# Designing a minibinder for a Dermacentor F-box only protein 41-like target

An exposed strand edge offers backbone groups that need hydrogen-bond partners. Here the edge lies among hydrophobic side chains and charges of both signs, so a binder must replace water on several kinds of surface at once. The target is an F-box only protein 41-like sequence from Dermacentor, possibly a single domain, and the minibinder has 66 residues.

Target sequence: MLGKCWPELQVLCIGGRNLTLASLCCILRSCVNLSSFEIDRGRDIDEGSAAVLAEAGLQRIQQLYLTHTVISPGAVMILHGGCPRLKNISVVLHRRDFDSSSAFSNFVAGFRALQQTAPFDTFVRLGFTDEQEYLAEEKK

Starting binder: PSLEEARRMPGYVDPRRGIVVVDADSDELFQRTIDNLQRDARRASPRMGRGLRRIAALLREVKAAQ

Folding the sequences together gives this model.
């Protein structure tokens, strides 16, 4: 029985490769007063999982942090449209979070294209722990 | 600790600020968060204690589903 969540829980940081989409949704549905949510070392977030997460509770969140968790540009657009309270998404990655150099390059190109248009130039903030690799790829 | 510092502390629970930090890839650290919620629940007011126990129960179910 999912009763009311602890009313003072405002910040949840949860991480690990074992986290399933179902578990994240269960947490979001149960923690209705959560204002800040961080996923660390999570599975990739695509358009489908973004839509499910938005419906489950991300629509109530003010700040989303994705650390070592890849999110596609399409998923960012889904969250923007489905999460009216979300101020922005902070994404911090390392090149090792990608399966290949081509996956990394495609990601950089896709996010760069996304951020060329409002409101995504300010809605999503992207950083890399190895900034030299990102800047080198961007110049290509 | 700041939120940034707390994020590097799996098992961290701050009932006053409403902060919980979980590492789902470590059975020991996942259980530590649950144990810390239960410990804090025993020391809290009845209302806060009930809330902390509800979060602990939720996390226990998430852990069991893995």
């Amino acid at each position: 029985m999912l009763g009311k969540c602890w009313p003072e829980l405002q910040v949840l940081c949860i991480g690990g490769r074992n986290l399933t989409l179902a578990s994240l949704c269960c947490i979001l549905r149960s923690c209705v007063n959560l204002s800040s949510f961080e996923i660390d070392r999570g599975r990739d977030i695509d358009e489908g999982s973004a839509a499910v997460l938005a419906e489950a509770g991300l629509q109530r969140i003010q700040q989303l942090y994705l650390t070592h968790t890849v999110i596609s540009p399409g998923a960012v657009m889904i969250l923007h449209g489905g999460c009216p309270r979300l101020k922005n998404i902070s994404v911090v990655l390392h090149r090792r979070d990608f399966d290949s150099s081509s996956a990394f390059s495609n990601f950089v190109a896709g996010f760069r294209a996304l951020q060329q248009t409002a409101p995504f130039d300010t809605f999503v903030r992207l950083g890399f722990t190895d900034e030299q690799e990102y800047l080198a790829e961007e110049k290509k | 600790p700041s939120l940034e510092e707390a994020r590097r502390m799996p098992g961290y629970v701050d009932p006053r600020r409403g902060i919980v930090v979980v590492d789902a890839d470590s059975d020991e650290l996942f259980q530590r968060t649950i144990d810390n919620l239960q410990r804090d629940a025993r020391r809290a007011s009845p209302r806060m204690g009930r809330g902390l126990r509800r979060i602990a129960a939720l996390l226990r179910e998430v852990k069991a589903a893995q």

All structures and binding effects here, however plausible, are computed predictions rather than measurements.

Initially, the binder's second strand pairs with target residues Q10 to G15, flanked by its first and third helices. Each step mutates the incumbent, the best design so far, and is compared with it. Mutation positions always refer to the binder.

## Step 1

Changing R to L at position 7, I to L at 19 and D to N at 25 reduces predicted binding. Position 7, in the first helix, loses its salt bridge to target E38, and loop position 25 loses its bridge to target R41. Strand position 19 still meets target V11. The missing charges are the likeliest cause.

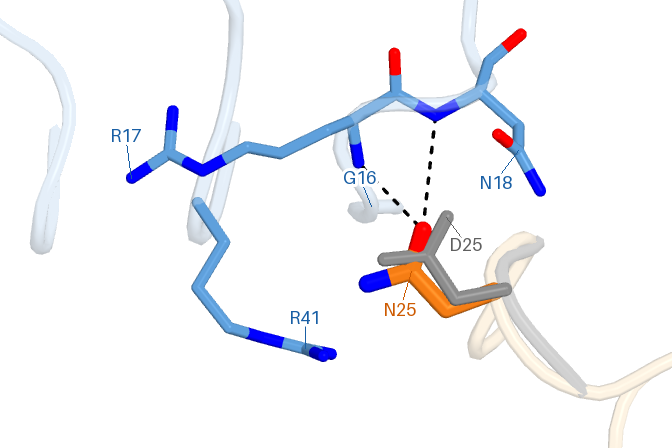
D to N at position 25 near target G16, R17, N18 and R41, with the old side chain gray, the new one orange and target residues blue. Dashes in these pictures mark polar contacts in a single prediction; the text counts only contacts that most of the models share.

## Step 2

With G to S at position 18 and R to Q at 54, predicted affinity is lower. On the pairing strand, serine touches target W6 and Q10 but gives up glycine's backbone hydrogen bond to Q10, suggesting little room for a side chain. Position 54, in the third helix, loses only a faint contact with target K4.

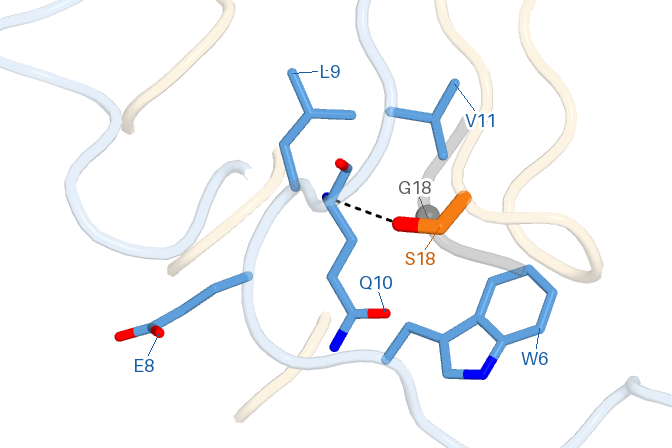
G to S at position 18, with target W6, Q10 and V11.

## Step 3

D to E at position 40 plus L to I at 58 gives a better predicted binder, which becomes the incumbent. Position 40, in the second helix, has no stable target contact either way. In the third helix, I58 keeps target I27 and S30 but leaves C26. These contacts do not explain the gain.

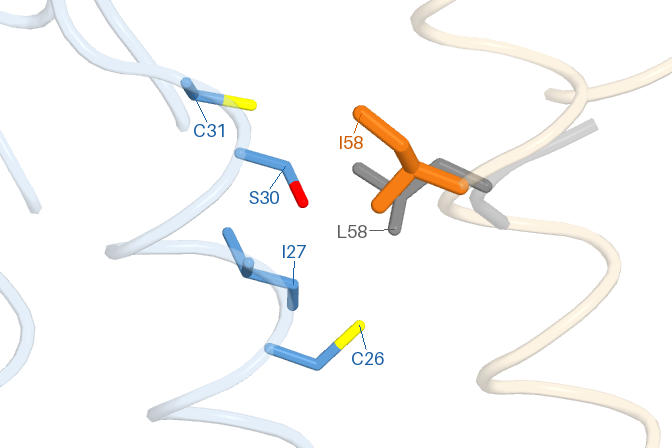
L to I at position 58, with target C26, I27 and S30.

## Step 4

The design with R to M at position 7, R to K at 17 and E to R at 61 ranks lower. Methionine still lies against target C13 and E38 but cannot form the salt bridge, again pointing to charge. Loop position 17 and helix position 61 remain marginal, while binder I58 and V62 lose contacts with the target helix.

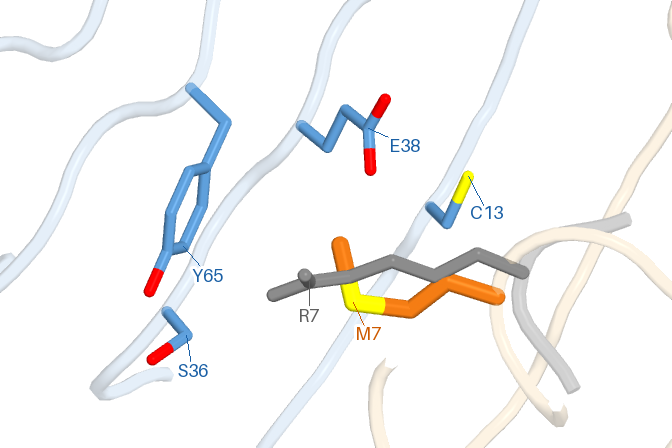
R to M at position 7, with target C13, E38 and Y65.

## Step 5

Predicted binding is improved by P to V at position 15, V to L at 20 and A to L at 24, and all are carried into the new incumbent. Loop residue V15 now rests against target W6, which proline only grazed. Strand residue L20 trades target L9 for W6 while keeping L12, and loop residue L24 adds target I14 to L19.

Binder R47 also gains a salt bridge to target E8, though binder D25 loses hydrogen bonding to target N18. Fuller burial of hydrophobic surface plausibly explains the gain, but no mutation can be credited alone.

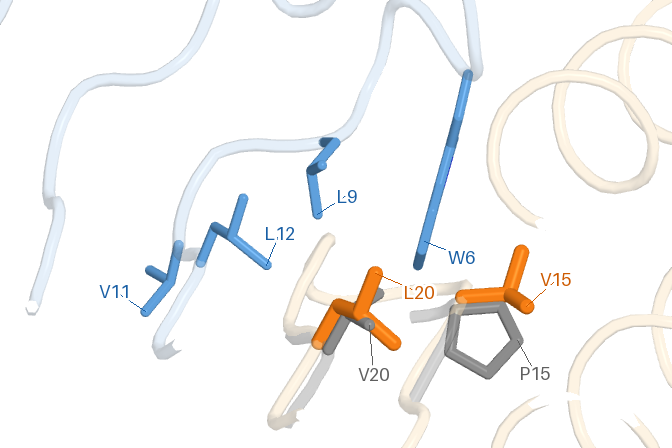
V to L at position 20 and P to V at 15, with target W6, L9 and L12.

## Step 6

I to L at position 58 with Q to L at 66 is predicted to be harmless, and the incumbent stays. Position 58, by now against target C5, adds I27. Terminal position 66 still touches target N18 but loses its hydrogen bond to that backbone. The changes may be minor or may cancel.

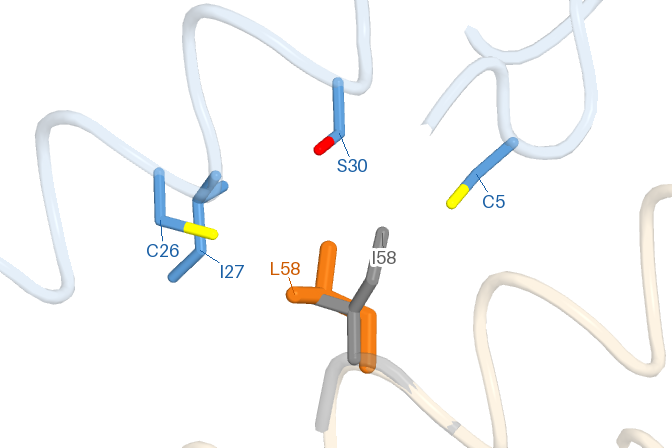
I to L at position 58, with target C5 and I27.

## Step 7

L to Q at position 3, G to T at 18 and I to V at 19 yield a far poorer predicted binder. In the first helix, polar Q3 largely withdraws from target V11, which V19 still touches. T18 keeps the strand pairing and adds contacts with target E8, L9 and Q10. Lost hydrophobic cover or strain at the former glycine may outweigh these additions.

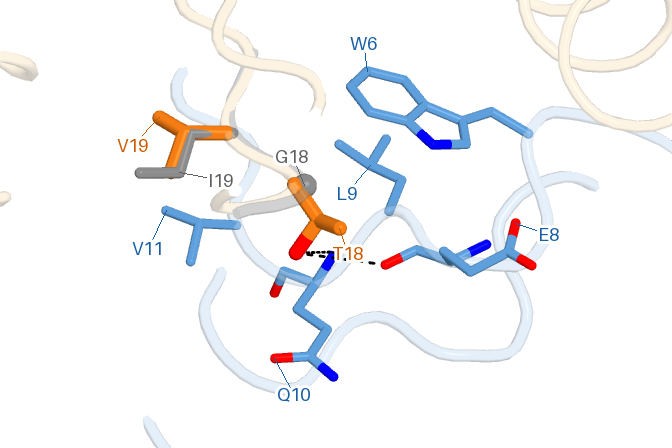
G to T at position 18 and I to V at 19, with target E8, L9, Q10 and V11.

## Step 8

Predicted binding is essentially unchanged by L to I at position 3, R to K at 7 and R to K at 54, so none is kept. I3 still covers target V11, and K54 still meets target C5. K7 loses target Y65 but preserves the E38 bridge, suggesting that either positive residue can serve.

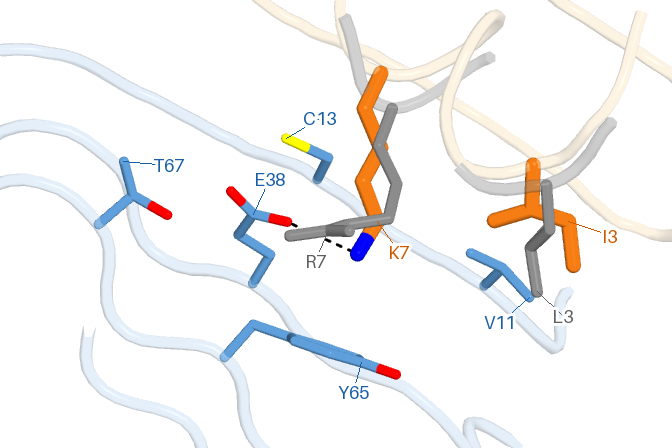
R to K at position 7 and L to I at 3, with target V11, C13, E38 and Y65.

## Step 9

Combining L to Q at position 20 with V to L at 62 lowers predicted affinity. Position 20 retains target W6 and L12, and position 62, in the third helix, retains target S23 and I27. The contacts do not explain the loss, though burying an amide among hydrophobic groups may be costly.

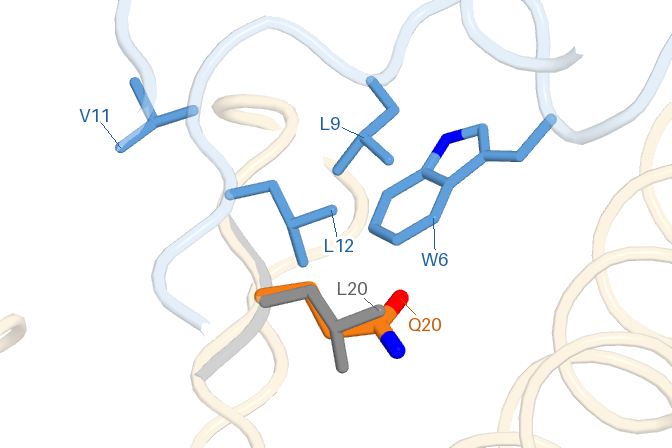
L to Q at position 20, with target W6 and L12.

## Step 10

L to F at both position 20 and position 37 is predicted to be very harmful. The binder shifts, and F20 meets target L9 instead of W6 and L12. Position 37, in the second helix, loses its light touch on W6, and binder V15 and G51 lose their W6 contacts too. One or both rings may be too bulky.

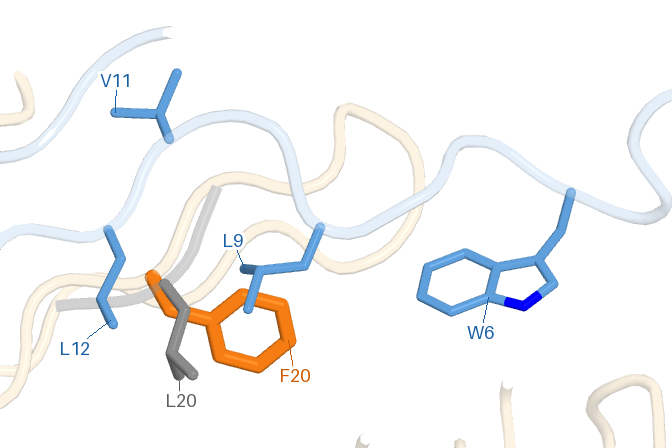
L to F at position 20, with target W6, L9 and L12.

## Step 11

After V to I at position 22, D to N at 23 and L to I at 59, the design ranks far lower. I22 keeps its strand pairing and target I14, while helix position 59 loses a slight I14 contact. Strand residue N23 cannot bridge to target R41, and binder L24 leaves target I14 and L19. Losing the charge may loosen this end of the interface.

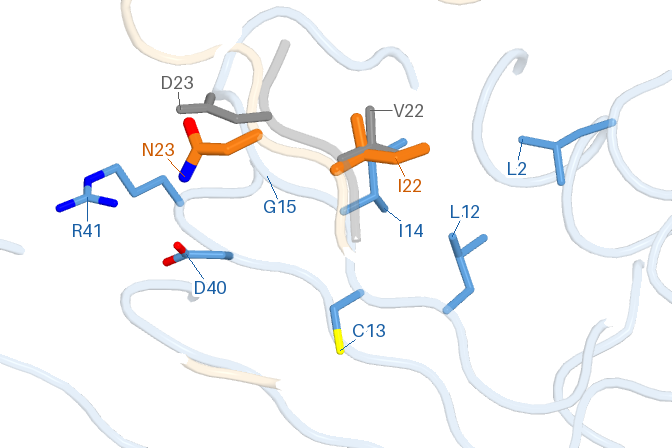
V to I at position 22 and D to N at 23, with target C13, I14, G15 and R41.

## Step 12

R to K at position 8, I to L at 58 and Q to L at 66 leave predicted binding about the same, and the incumbent stands. As in step 6, L58 adds target I27 and L66 loses the hydrogen bond to target N18. The extra mutation, in the first helix, makes no lasting target contact and appears neutral.

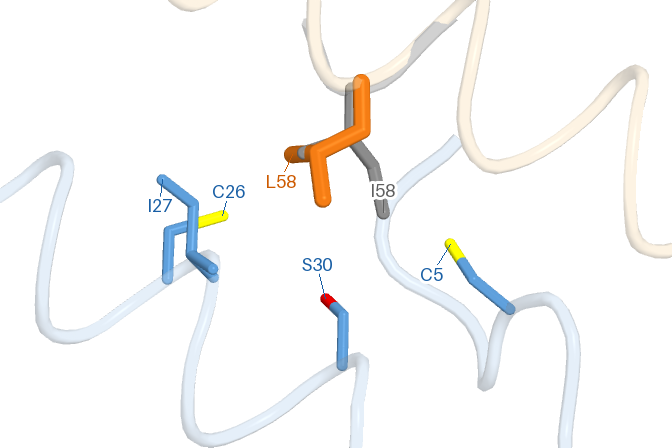
I to L at position 58, with target C5, C26, I27 and S30.

## Step 13

Predicted affinity is much lower with L to D at position 24 and R to L at 47. D24 gains hydrogen bonding to target N18 but abandons I14, placing a charge beside hydrophobic L19. In the third helix, L47 loses the bridge to target E8. Either mismatch could contribute.

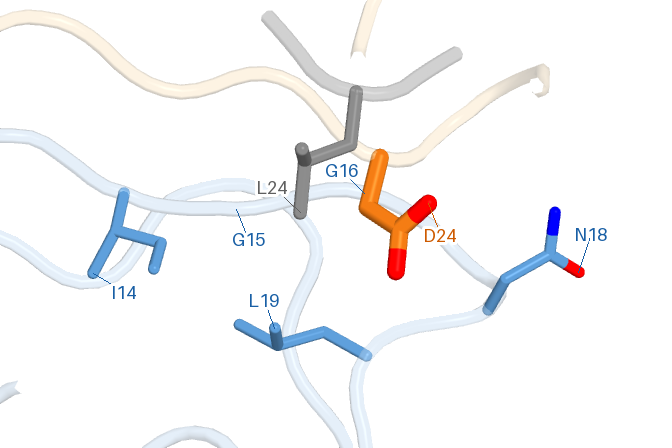
L to D at position 24, with target I14, N18 and L19.

## Step 14

D to Q at position 14, L to F at 37 and L to A at 52 make a much poorer predicted binder. No reliable binding arrangement emerges, so new contacts cannot be read. Previously, third-helix residue L52 pressed against target W6, while L37 and first-strand residue D14 brushed it. The mutations may dismantle the tryptophan's pocket or disturb the binder's fold.

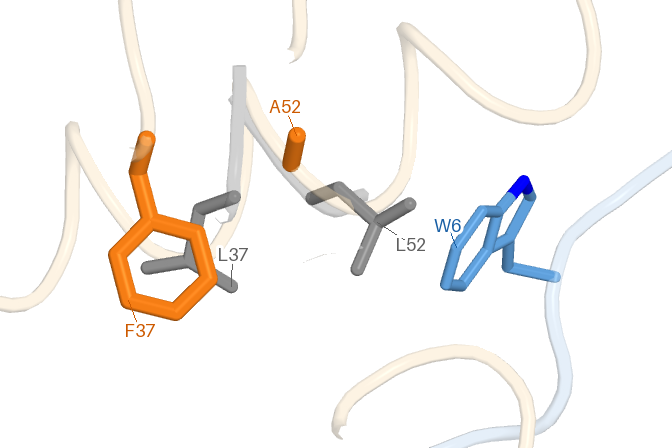
L to A at position 52 and L to F at 37, with target W6.

## Step 15

R to P at position 7, R to Y at 17 and L to V at 20 are together predicted to be harmful. Proline, a poor helix former, loses target C13, Y65 and the E38 bridge. V20 falls back from target W6 to L9, and position 17 still only skims target Q10. Both lost charge and shorter reach could matter.

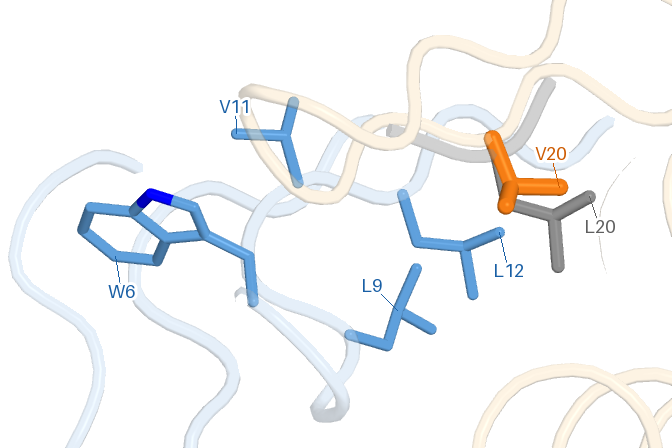
L to V at position 20, with target W6, L9 and L12.

## Step 16

Predicted binding is sharply reduced by D to N at position 25, L to N at 52 and R to F at 54. N25 loses target R17 and the R41 bridge, polar N52 scarcely reaches target W6, and F54 moves from target C5 to S30. Binder M48 and G51 also release W6, so separate parts of the interface seem to suffer.

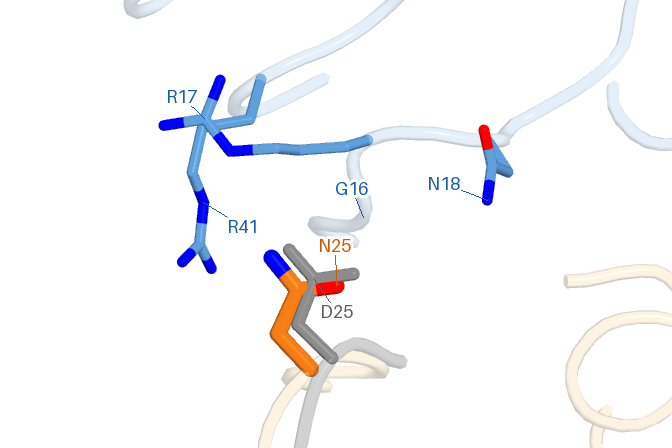
D to N at position 25, with target G16, R17 and R41.

## Step 17

D to E at position 25 with I to K at 55 ranks much lower. E25 bridges to target R17 and R41 but loses aspartate's fit against G16 and its hydrogen bond to the R17 backbone. In the third helix, K55 takes over target E8 from binder R47 and lies against target W6, which binder V15 and M48 leave. The new salt bridges apparently cannot repay the disturbed packing.

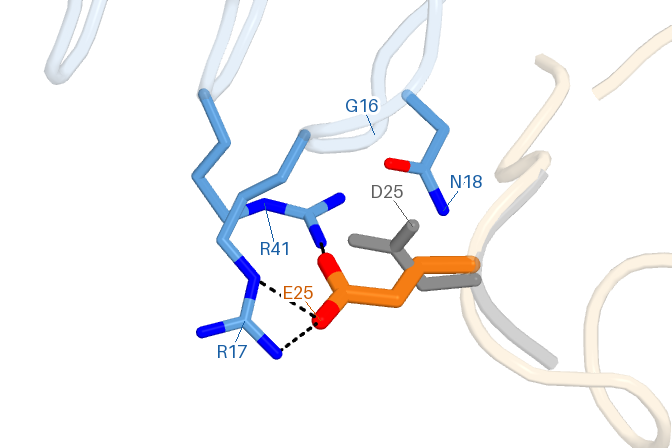
D to E at position 25, with target G16, R17 and R41.

## Step 18

With R to N at position 7 and L to Y at 52, predicted affinity falls steeply. N7 offers target E38 only a hydrogen bond and loses C13 and Y65. Y52 still touches target W6, but binder M48 no longer does, and the bridge from binder R47 to target E8 breaks. Crowding may compound the lost charge.

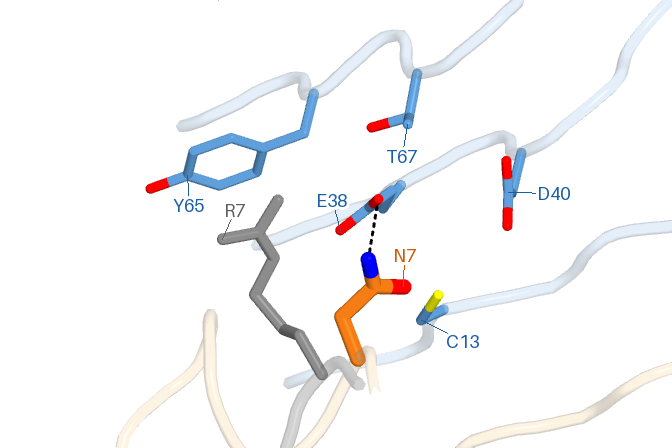
R to N at position 7, with target C13, E38 and Y65.

## Step 19

L to G at position 24, L to I at 37 and Q to R at 66 are jointly predicted to be strongly harmful. G24 keeps its backbone bond to target G15 but uncovers I14 and L19. I37 has no steady contact with target W6, and R66 loses the hydrogen bond to target N18. As in step 13, removing hydrophobic bulk at position 24 is a plausible cause.

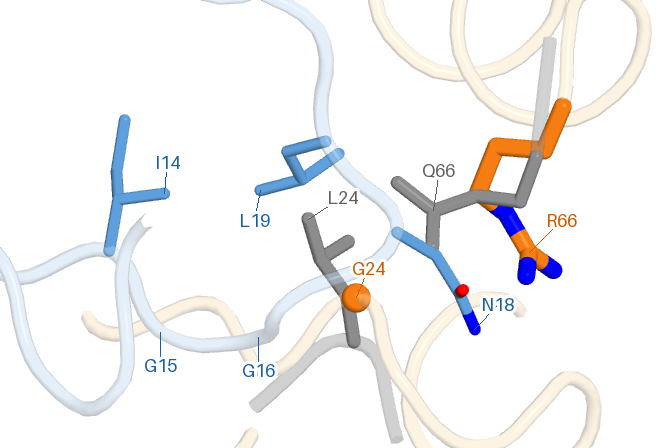
L to G at position 24 and Q to R at 66, with target I14, G15, N18 and L19.

## What the predictions favor

The best design is the incumbent from step 5, which also carries the mutations of step 3. It is a far better predicted binder than the start, with a confidently modelled interface.

Final binder: PSLEEARRMPGYVDVRRGILVVDLDSDELFQRTIDNLQREARRASPRMGRGLRRIAAILREVKAAQ

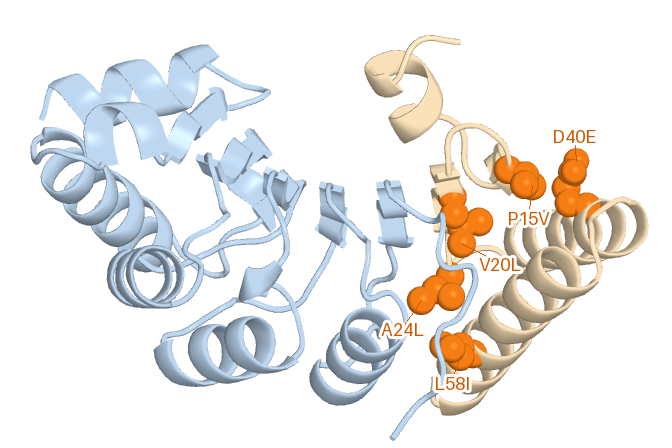
The whole final complex, with the target pale blue, the binder pale orange and side chains that differ from the start as orange spheres.

Because mutations come in groups, individual preferences are inferences. The predictions favor backbone pairing from binder positions 18, 20, 22 and 24 to target Q10 through G15, with glycine at 18. They favor aliphatic side chains around target W6, namely valine at 15 and leucine at 20 and 52, supported by binder M48 and L37. Leucine at 24 covers target I14 and L19, leucine or isoleucine at 3 covers target V11, and binder I55 meets target C5.

Complementary charges border this surface: arginine or lysine at 7 for target E38, aspartate at 23 and 25 for target R41, and arginine at 47 for target E8. Conservative swaps at 8, 54 and 58 appear tolerated.

The predictions argue against neutralizing those charges, lengthening the aspartate at 25, adding a side chain at 18, or putting polar, undersized or aromatic residues in the aliphatic positions around the target's W6 and I14.